The target was a DUF4159 domain-containing protein from an Acidobacteriota bacterium.

Target sequence: MKSSRVSLLLLFFLAVLPAYSQRQRQPRLPGYWNENADQVVREFTFARLIYPSWGWRESWTTDYPKADHQFLQGLRGWVQSLLAISGQPVAVSMHDPKVYDYPFIYCVEPGGMELNDNDAAAMREYLLRGGFLMLDDFWGEREWQNVQIQMKKIFPEYTIQELPLTHPLFHCYFDIDEVVQVPNVGNWVYSHQTSEKGGYVPHYEAVVADDGRVLVLIARNTDNGDAWEWIDEPQYALKFGLAAYRLGMNAIVYSMTH

Starting nanobody, numbered sequentially along the chain: EVQLVESGGGLVKPGGSLRLSCAASGFTGRFFVSAWFRQAPGKEREFVSAIFINGGTNYVDSVKGRFTISRDNAKNSLYLQMNSLRAEDTAVYYCAALSLLNDLDLTFDYWGQGTLVTVSS

In silico complex, binder last:
């Protein structure tokens, strides 16, 4: 209830550090985008994956659709001239033929994901035919072990690997030079903690095809979706929003150019 | 080059209203954060209000309910509607913006020159 006073102090703190030099980085796009920025731009739709999970609630519904709407509003404000952004997010099943309309799908809280053989086959086909999956907001060793199991069901031939920050995904639009642990808004506001369930170290990992294309981007021990939803919460630090928007944008641009 | 230019400052009696404007040039799209700051004579610059890329807003407690921040993306402009003005609101008001191109040091990238607001009987 009284949290607004702390958030105002955090915003004030940002204002009193003018000594740093202004830094401007131009967005980096593939050459054909730079030369053809006014060309026909395919409509981008933010698609959230409907997936089966263990438990009482469907984990895919976490923060749906508010987080998705908030992120799209920010994206539309930034990238109007580069991408035609749909005003409405969608939720899509891996078995719906319309999944092939969405080059990027977002999966939140996959820690309890439970794919059967038909689910794994459908995801495999989508990803091999040019799809891209981003996993976010899962924490700790137990959930990591399960994510590894589910990814192995989809791709028995691949392993999850650390995605180095020199990888083109981290430089295709914004330059991303650090792995940021983005906290759940509640944990930050009430405890100033960034971690959950023993997940103390954030990682950007991936499943990568033989030709080098990232099939699955894995944001382990970090919750970018919360930052998309809550950047305007007075007590939530702006650095989490900045990091999450940059990662989300790079992932989207990567998915649409690879 | 991105430039921010404030306008709308002036002399107003207590209880009066003013509307500040900030026109941005050299940038198309929406800043990650657009904000108003103020600096009273002899004091440090302080936060007044912010509007975020997602449309959310924040205010310092002393102006809540009296000031309203807004933006017009088509005009690339930021506004501060100031109602029920008090002598303590007297300050130079600055427009500032932080872009998605900022590194994680969170220093605001762009600042206007300021516009003076004087609230006096």
């Amino acid at each position: 209830m009284k949290s607004s006073r702390v958030s105002l102090l955090l915003l004030f703190f940002l204002a009193v550090l003018p000594a740093y030099s202004q830094r401007q980085r131009q967005p980096r796009l593939p050459g054909y985008w730079n030369e053809n920025a006014d060309q026909v731009v395919r409509e981008f739709t933010f698609a959230r994956l409907i997936y089966p999970s263990w438990g009482w609630r469907e984990s895919w519904t976490t923060d749906y659709p508010k987080a998705d709407h908030q992120f799209l509003q920010g994206l539309r404000g930034w990238v109007q001239s580069l991408l035609a952004i749909s005003g409405q997010p969608v939720a899509v099943s891996m078995h719906d033929p319309k999944v092939y309309d969405y080059p990027f799908i977002y999966c939140v809280e996959p820690g309890g994901m439970e794919l059967n053989d038909n689910d794994a086959a459908a995801m495999r086909e989508y990803l091999l035919r040019g799809g891209f999956l981003m996993l976010d907001d899962f924490w700790g060793e137990r959930e990591w072990q399960n994510v590894q199991i589910q990814m192995k069901k989809i791709f028995p031939e691949y392993t999850i690997q650390e995605l180095p920050l020199t990888h083109p995904l981290f430089h295709c639009y914004f330059d991303i030079d650090e792995v940021v642990q983005v906290p759940n808004v509640g944990n930050w506001v009430y405890s100033h903690q960034t971690s959950e369930k023993g997940g103390y170290v954030p990682h950007y990992e991936a499943v990568v095809a033989d030709d080098g294309r990232v099939l699955v981007l894995i944001a382990r021990n970090t919750d970018n979706g919360d930052a998309w939803e809550w950047i305007d919460e007075p007590q939530y630090a702006l650095k989490f929003g900045l990091a999450a928007y940059r990662l989300g944008m790079n992932a989207i641009v990567y998915s649409m150019t690879h | 080059e991105v430039q921010l230019v404030e306008s709308g400052g002036g002399l107003v009696k207590p209880g009066g209203s003013l509307r500040l404007s900030c026109a941005a040039s050299g940038f198309t799209g929406r800043f990650f954060v657009s904000a108003w700051f103020r600096q009273a004579p002899g004091k440090e610059r302080e936060f007044v209000s912010a509007i975020f890329i997602n449309g959310g807003t924040n205010y310092v407690d002393s102006v809540k309910g009296r000031f309203t921040i807004s933006r017009d993306n088509a005009k690339n402009s930021l506004y501060l509607q100031m109602n029920s003005l008090r002598a303590e609101d007297t300050a130079v008001y600055y427009c500032a913006a932080l872009s998605l191109l900022n590194d994680l040091d969170l220093t605001f990238d762009y600042w206007g020159q300021g516009t003076l607001v004087t609230v006096s009987s």

All structures and binding outcomes described here were predicted computationally, and none was measured.

The first candidate, p.Phe108Leu in the binder's CDR3, was predicted to destabilize the complex relative to the starting nanobody, which remained the working design. Phe108 had only grazed target Leu14, and the variant could not be placed reliably, so the contacts did not explain the loss.

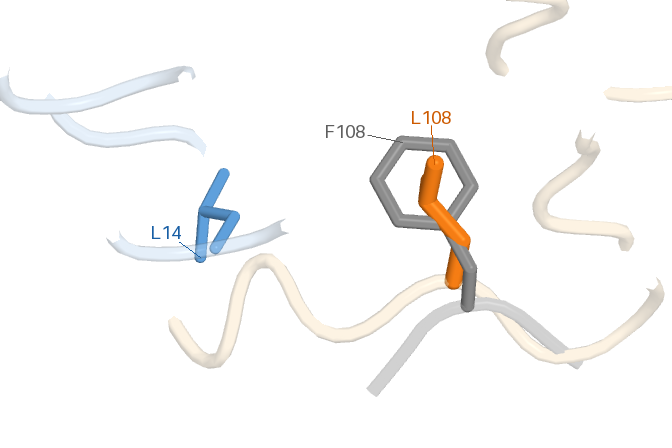
The p.Phe108Leu replacement overlaid on the earlier pose, with the old side chain in gray, the new one in orange and target Leu14 in blue. Throughout, dashed lines are the polar contacts of just the one model drawn; the text follows the consensus of the predictions, so the two can differ.

Pairing p.Asp103Gly with p.Tyr110Gln in CDR3 was predicted to destabilize the complex. Asp103 had formed a salt bridge with target Arg23, and Tyr110 had rested against target Gln24. No dependable pose emerged, and either the lost charge or the lost ring could have been responsible.

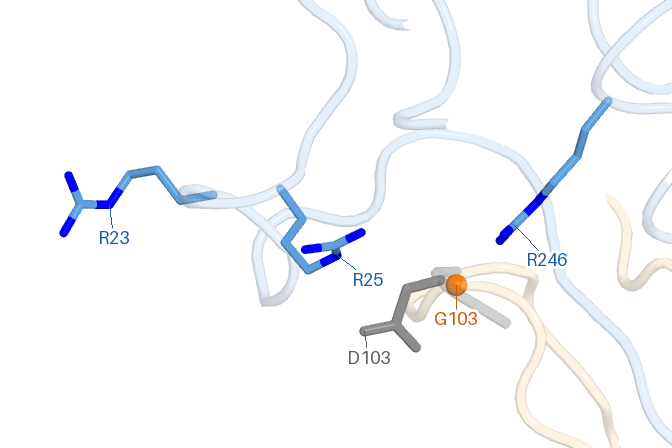
The p.Asp103Gly replacement with target Arg23, Arg25 and Arg246.

The combination of p.Phe32Leu in CDR1 and p.Asp109Glu in CDR3 was predicted to destabilize the complex. Phe32 had occupied a hydrophobic patch formed by target Ile231, Leu238, Gly241, Leu242 and Tyr245, whereas Asp109 had only brushed target Gln22 and Arg23. Leucine may have filled the patch less well, but the new pose was uncertain and the two effects could not be separated.

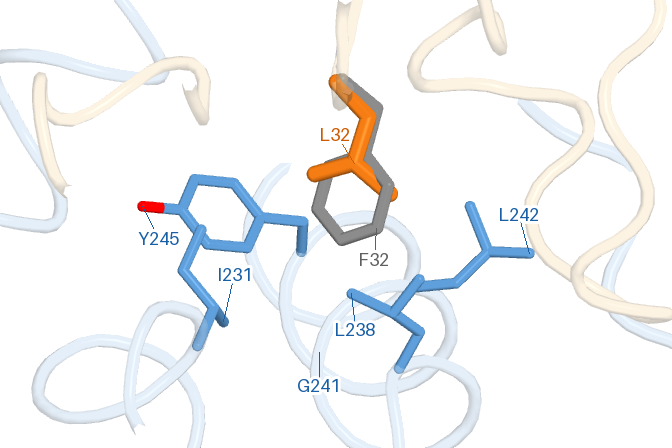
Overlay of p.Phe32Leu with target Ile231, Leu238, Gly241, Leu242 and Tyr245.

Two CDR3 replacements, p.Asp103Ser and p.Asp109Ser, were together predicted to destabilize the complex severely. They removed both carboxylates near target Arg23, including its salt-bridge partner, and left no credible pose. The loop may have become less complementary to this basic stretch of the target.

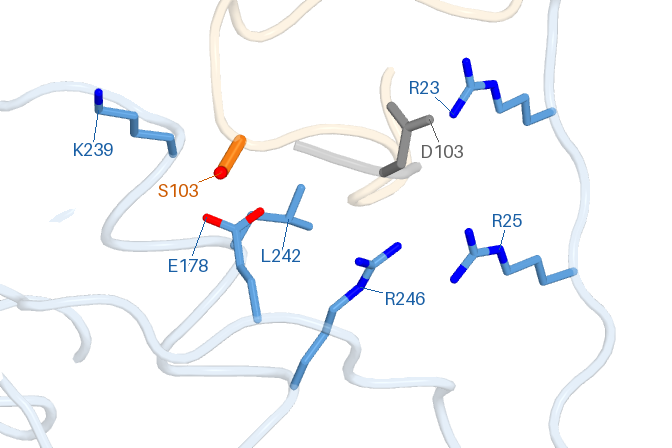
Overlay of p.Asp103Ser with target residues including Arg23, Arg25 and Arg246.

Destabilization was predicted for the CDR3 candidate carrying p.Asp105Ser and p.Thr107Leu. Asp105 and Thr107 had made only marginal contact with target Arg23 and Leu17, respectively. With the variant's placement unresolved, the cause remained unclear.

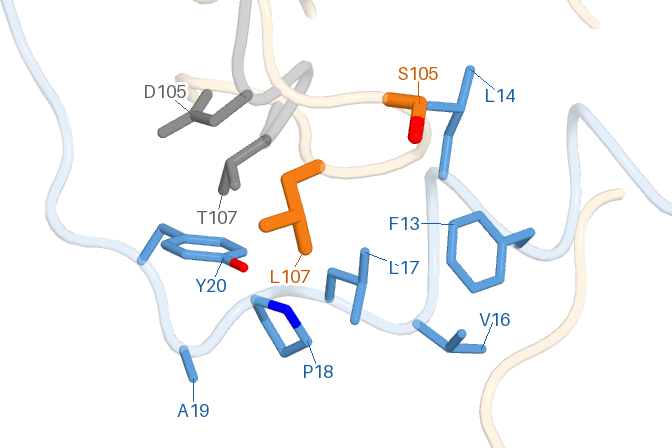
Overlay of p.Thr107Leu and p.Asp105Ser with target residues including Leu14, Leu17 and Tyr20.

In CDR2, p.Gly56Phe was predicted to destabilize the complex. Gly56 had lain just within reach of target Asp232, and the variant had no reliable pose. The loop may have lacked room for a ring or depended on the backbone freedom of glycine.

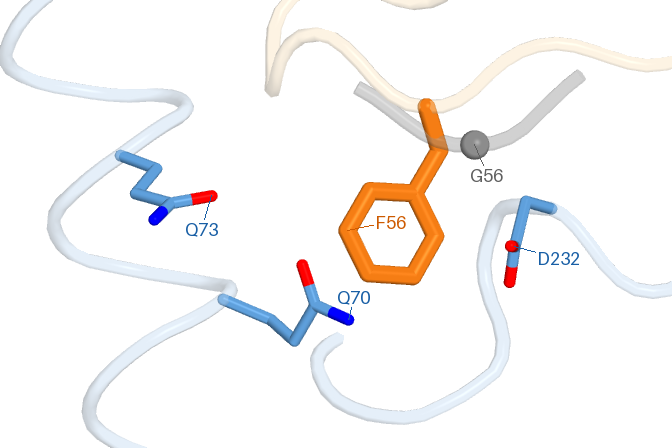
The p.Gly56Phe replacement with target Gln70, Gln73 and Asp232.

A candidate combining p.Phe52Met in CDR2 with p.Tyr110His in CDR3 was predicted to destabilize the complex. Phe52 had packed against target Ile231, Asp232 and Leu238, and Tyr110 against target Gln24. Flexible methionine may have been a poor substitute for the flat ring, although the new contacts could not be assigned and the histidine may also have contributed.

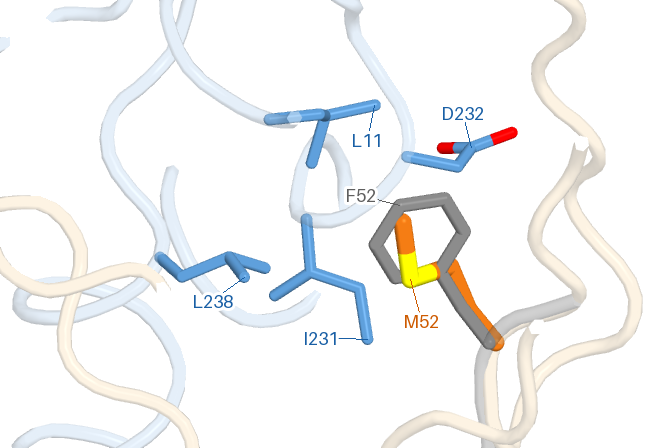
Overlay of p.Phe52Met with target Leu11, Ile231, Asp232 and Leu238.

The CDR3 replacement p.Leu106Gly was predicted to stabilize the complex, and this candidate became the working design. Leu106 had contacted target Leu14, Leu238 and Lys239, whereas glycine only skimmed Leu238. Binder Leu98 gained packing against target Leu242, while binder Leu101 left target Arg25 and binder Asp103 lost its salt bridge to target Arg23. That bridge therefore appeared dispensable in this background. A smaller, more flexible residue may have let CDR3 settle better against the target helix.

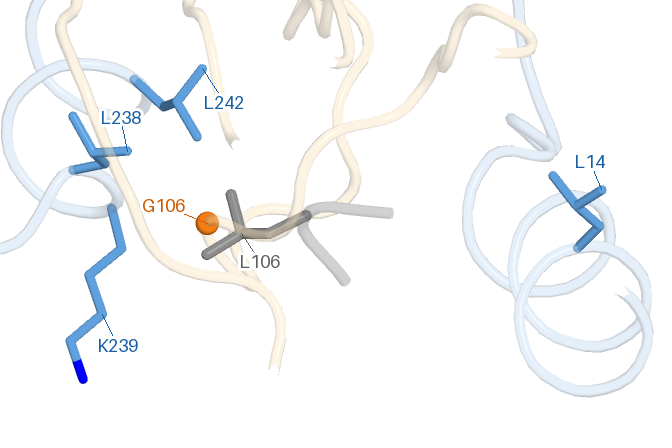
The p.Leu106Gly replacement with target Leu14, Leu238, Lys239 and Leu242.

Adding p.Phe52Ile in CDR2 and p.Leu101Gln in CDR3 was predicted to leave stability about the same, and neither was kept. Ile52 held target Ile231 but lost Asp232 and Leu238. Gln101 retained target Phe174, exchanged Pro27 for Arg25 and Asp175, and hydrogen-bonded to the Asp175 backbone. The binder shifted, gaining hydrogen bonds to target Gln24 and Gln26 while its Phe27 left target Trp78, so gains and losses may have cancelled.

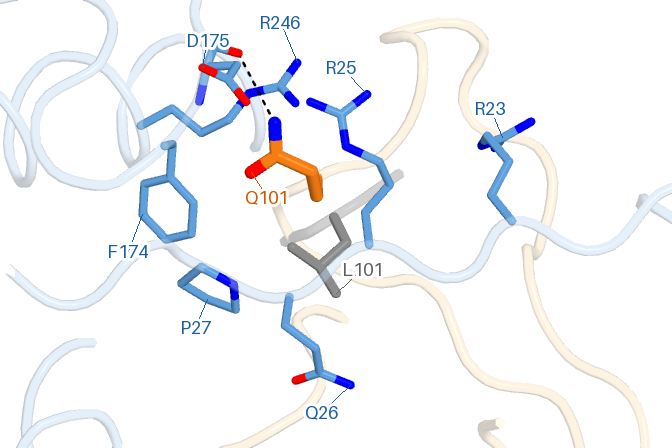
The p.Leu101Gln replacement with target residues including Arg25, Pro27, Phe174 and Asp175.

On its own, p.Phe52Tyr was predicted to destabilize the complex severely. The phenylalanine ring had lain against target Ile231, Asp232 and Leu238, and no trustworthy pose was found for tyrosine. Its added hydroxyl may have been crowded or buried without a partner on this largely nonpolar surface.

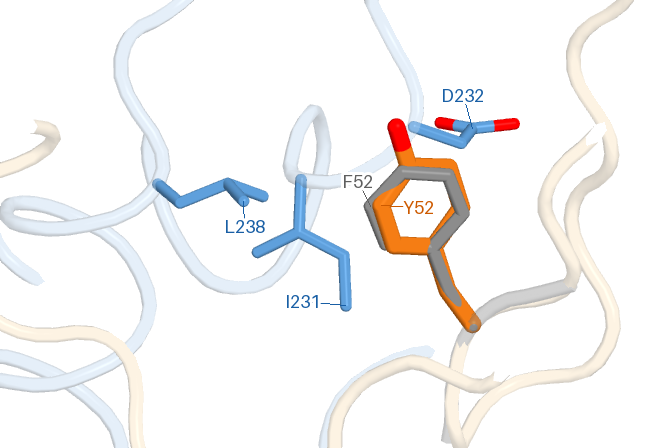
Overlay of p.Phe52Tyr with target Ile231, Asp232 and Leu238.

The CDR3 candidate p.Phe108Ser was predicted to destabilize the complex. Neither residue touched the target consistently, but the pose moved. Binder Asn102 lost its backbone hydrogen bond to target Arg246, and both it and binder Leu104 left target Leu242, although binder Leu100 and Leu101 gained packing. Because leucine had also fared poorly at position 108, the ring may have helped to shape the loop.

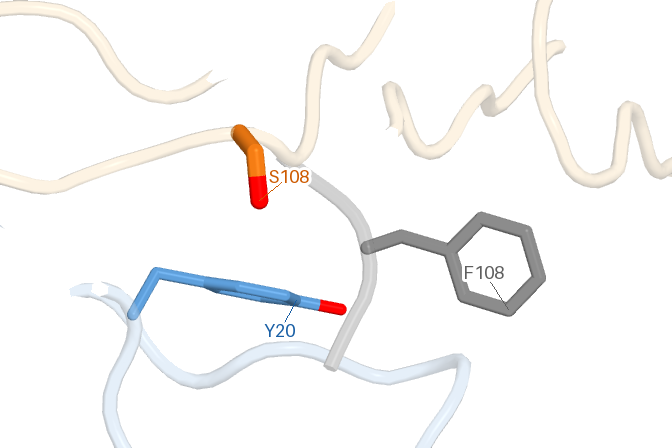
The p.Phe108Ser replacement with target Tyr20, the earlier binder overlaid on the new pose.

With p.Asn102Asp and p.Asp109Leu in CDR3, predicted stability was essentially unchanged, and the working design was retained. Asp102 kept the backbone hydrogen bond to target Arg246 but lost packing on Leu242, while Leu109 gave up a faint contact with target Arg23. In the shifted pose, new packing of binder Leu100, Leu101 and Asp103 against target Leu242, Trp78 and Arg23, respectively, may have compensated.

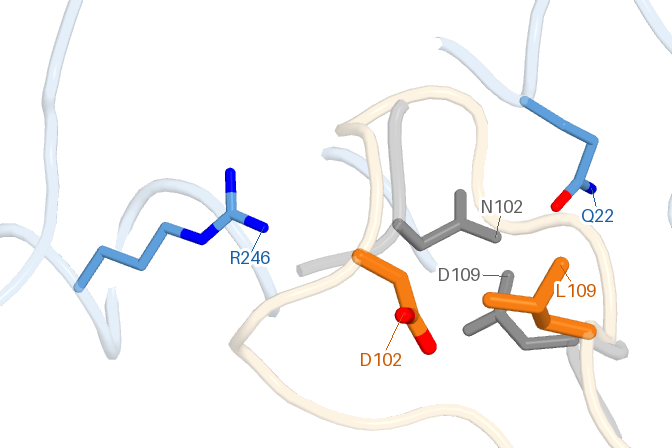
Overlay of p.Asn102Asp and p.Asp109Leu with target Gln22 and Arg246.

Together, p.Arg30Asn in CDR1 and p.Leu101Arg in CDR3 were predicted to stabilize the complex, and both entered the working design. Asn30 preserved the packing and backbone-to-backbone hydrogen bond with target Gly77 but lost the arginine's bond to the backbone of target Gln73. As the pose shifted, Arg101 stayed against target Phe174 and no longer met Pro27. These contacts did not account for the gain, and neither replacement could be credited alone.

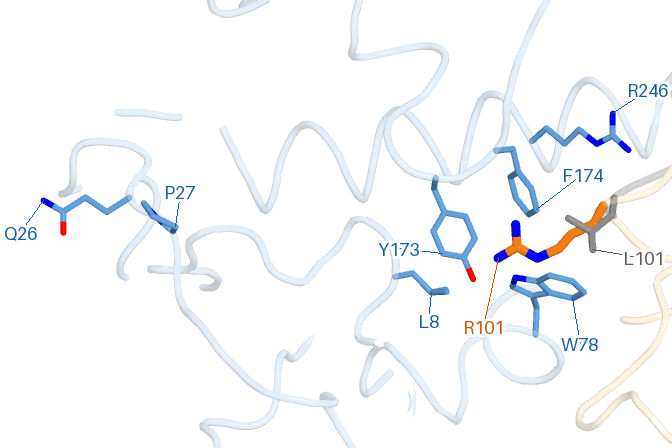
The p.Leu101Arg replacement with target residues including Pro27, Trp78, Tyr173 and Phe174.

At the adjacent CDR3 position, p.Asn102Gly was predicted to stabilize the complex and was carried forward. Both residues hydrogen-bonded to target Arg246 through the backbone, as aspartate had, so the bond needed no side chain. The pose shifted, and glycine may have allowed the loop to make this bond with less strain.

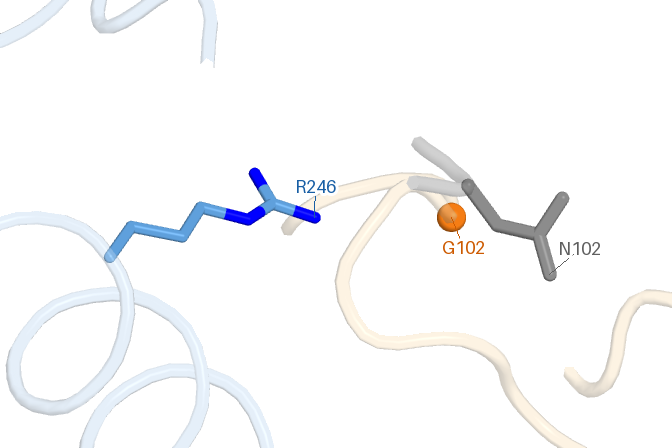
Overlay of p.Asn102Gly with target Arg246.

Tested alone, the CDR1 replacement p.Phe32Leu was predicted to destabilize the complex. Leucine kept target Gly241, Leu242 and Tyr245 but traded Ile231 for Leu238. Binder Ile53 and Phe108 lost their packing against target Trp78 and Leu238, respectively, and binder Asn54 switched its hydrogen bonding from target Gln70 to Glu229 and Asp232. The larger ring probably seated the surrounding loops better, in keeping with the earlier paired candidate.

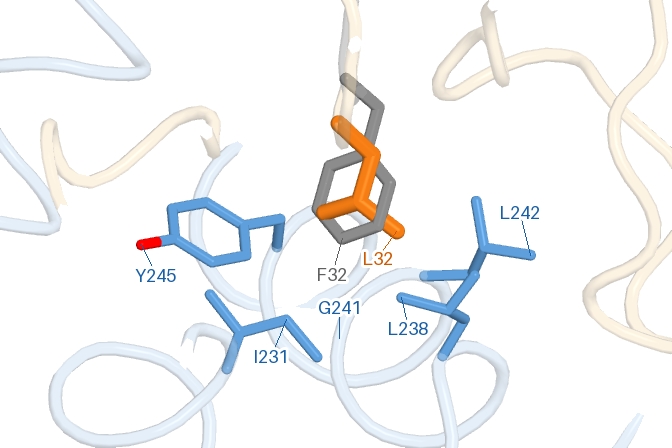
The p.Phe32Leu replacement with target Ile231, Leu238, Gly241, Leu242 and Tyr245.

In CDR2, p.Thr57Asn was predicted neither to stabilize nor to destabilize the complex appreciably, and it was not adopted. Both residues scarcely reached target Asp232, although binder Asn54 gained contact with target Gln73. This peripheral position seemed to tolerate either small polar side chain.

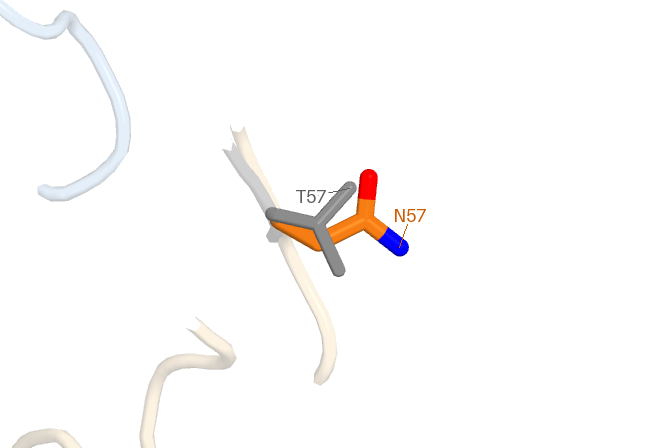
The p.Thr57Asn replacement, with no target residue near enough to be drawn.

The best design overall carried p.Arg30Asn, p.Leu101Arg, p.Asn102Gly and p.Leu106Gly. It was predicted to form a far more stable complex than the starting nanobody, with a confidently modelled interface.

Final sequence: EVQLVESGGGLVKPGGSLRLSCAASGFTGNFFVSAWFRQAPGKEREFVSAIFINGGTNYVDSVKGRFTISRDNAKNSLYLQMNSLRAEDTAVYYCAALSLRGDLDGTFDYWGQGTLVTVSS

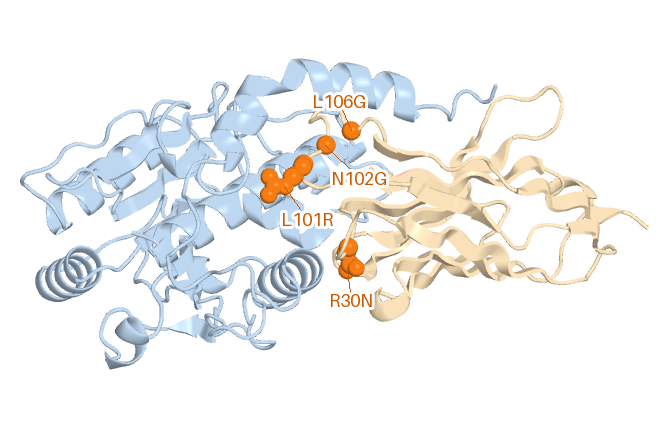
The whole final complex, with the target in pale blue, the binder in pale orange and side chains differing from the start as orange spheres.

Overall, the predictions favored hydrophobic coverage of the target surface around Trp78, Ile231, Leu238, Leu242 and Tyr245. The binder supplied this through Phe32 and Phe52, supported by Phe27, Val33, Ile53, Leu98, Leu100, Leu104 and Phe108. Around this core, binder Asn30, Asn54 and Asn58 hydrogen-bonded to target Gly77, Gln70 and Asp232, respectively. In the final model, the long side chain of binder Arg101 lay against target Trp78 and Phe174 and bonded to the Tyr173 backbone, while the backbones of binder Leu100 and Gly102 engaged target Arg246.

Within the binder, the predictions favored phenylalanine at positions 32, 52 and 108 and glycine at 56, 102 and 106, with Asn30 and Arg101 supported only as a pair. They disfavored leucine at 32, tyrosine at 52, a bulky ring at 56, smaller side chains at 108 and, at least in the starting background, the joint removal of the negative charges at 103 and 109.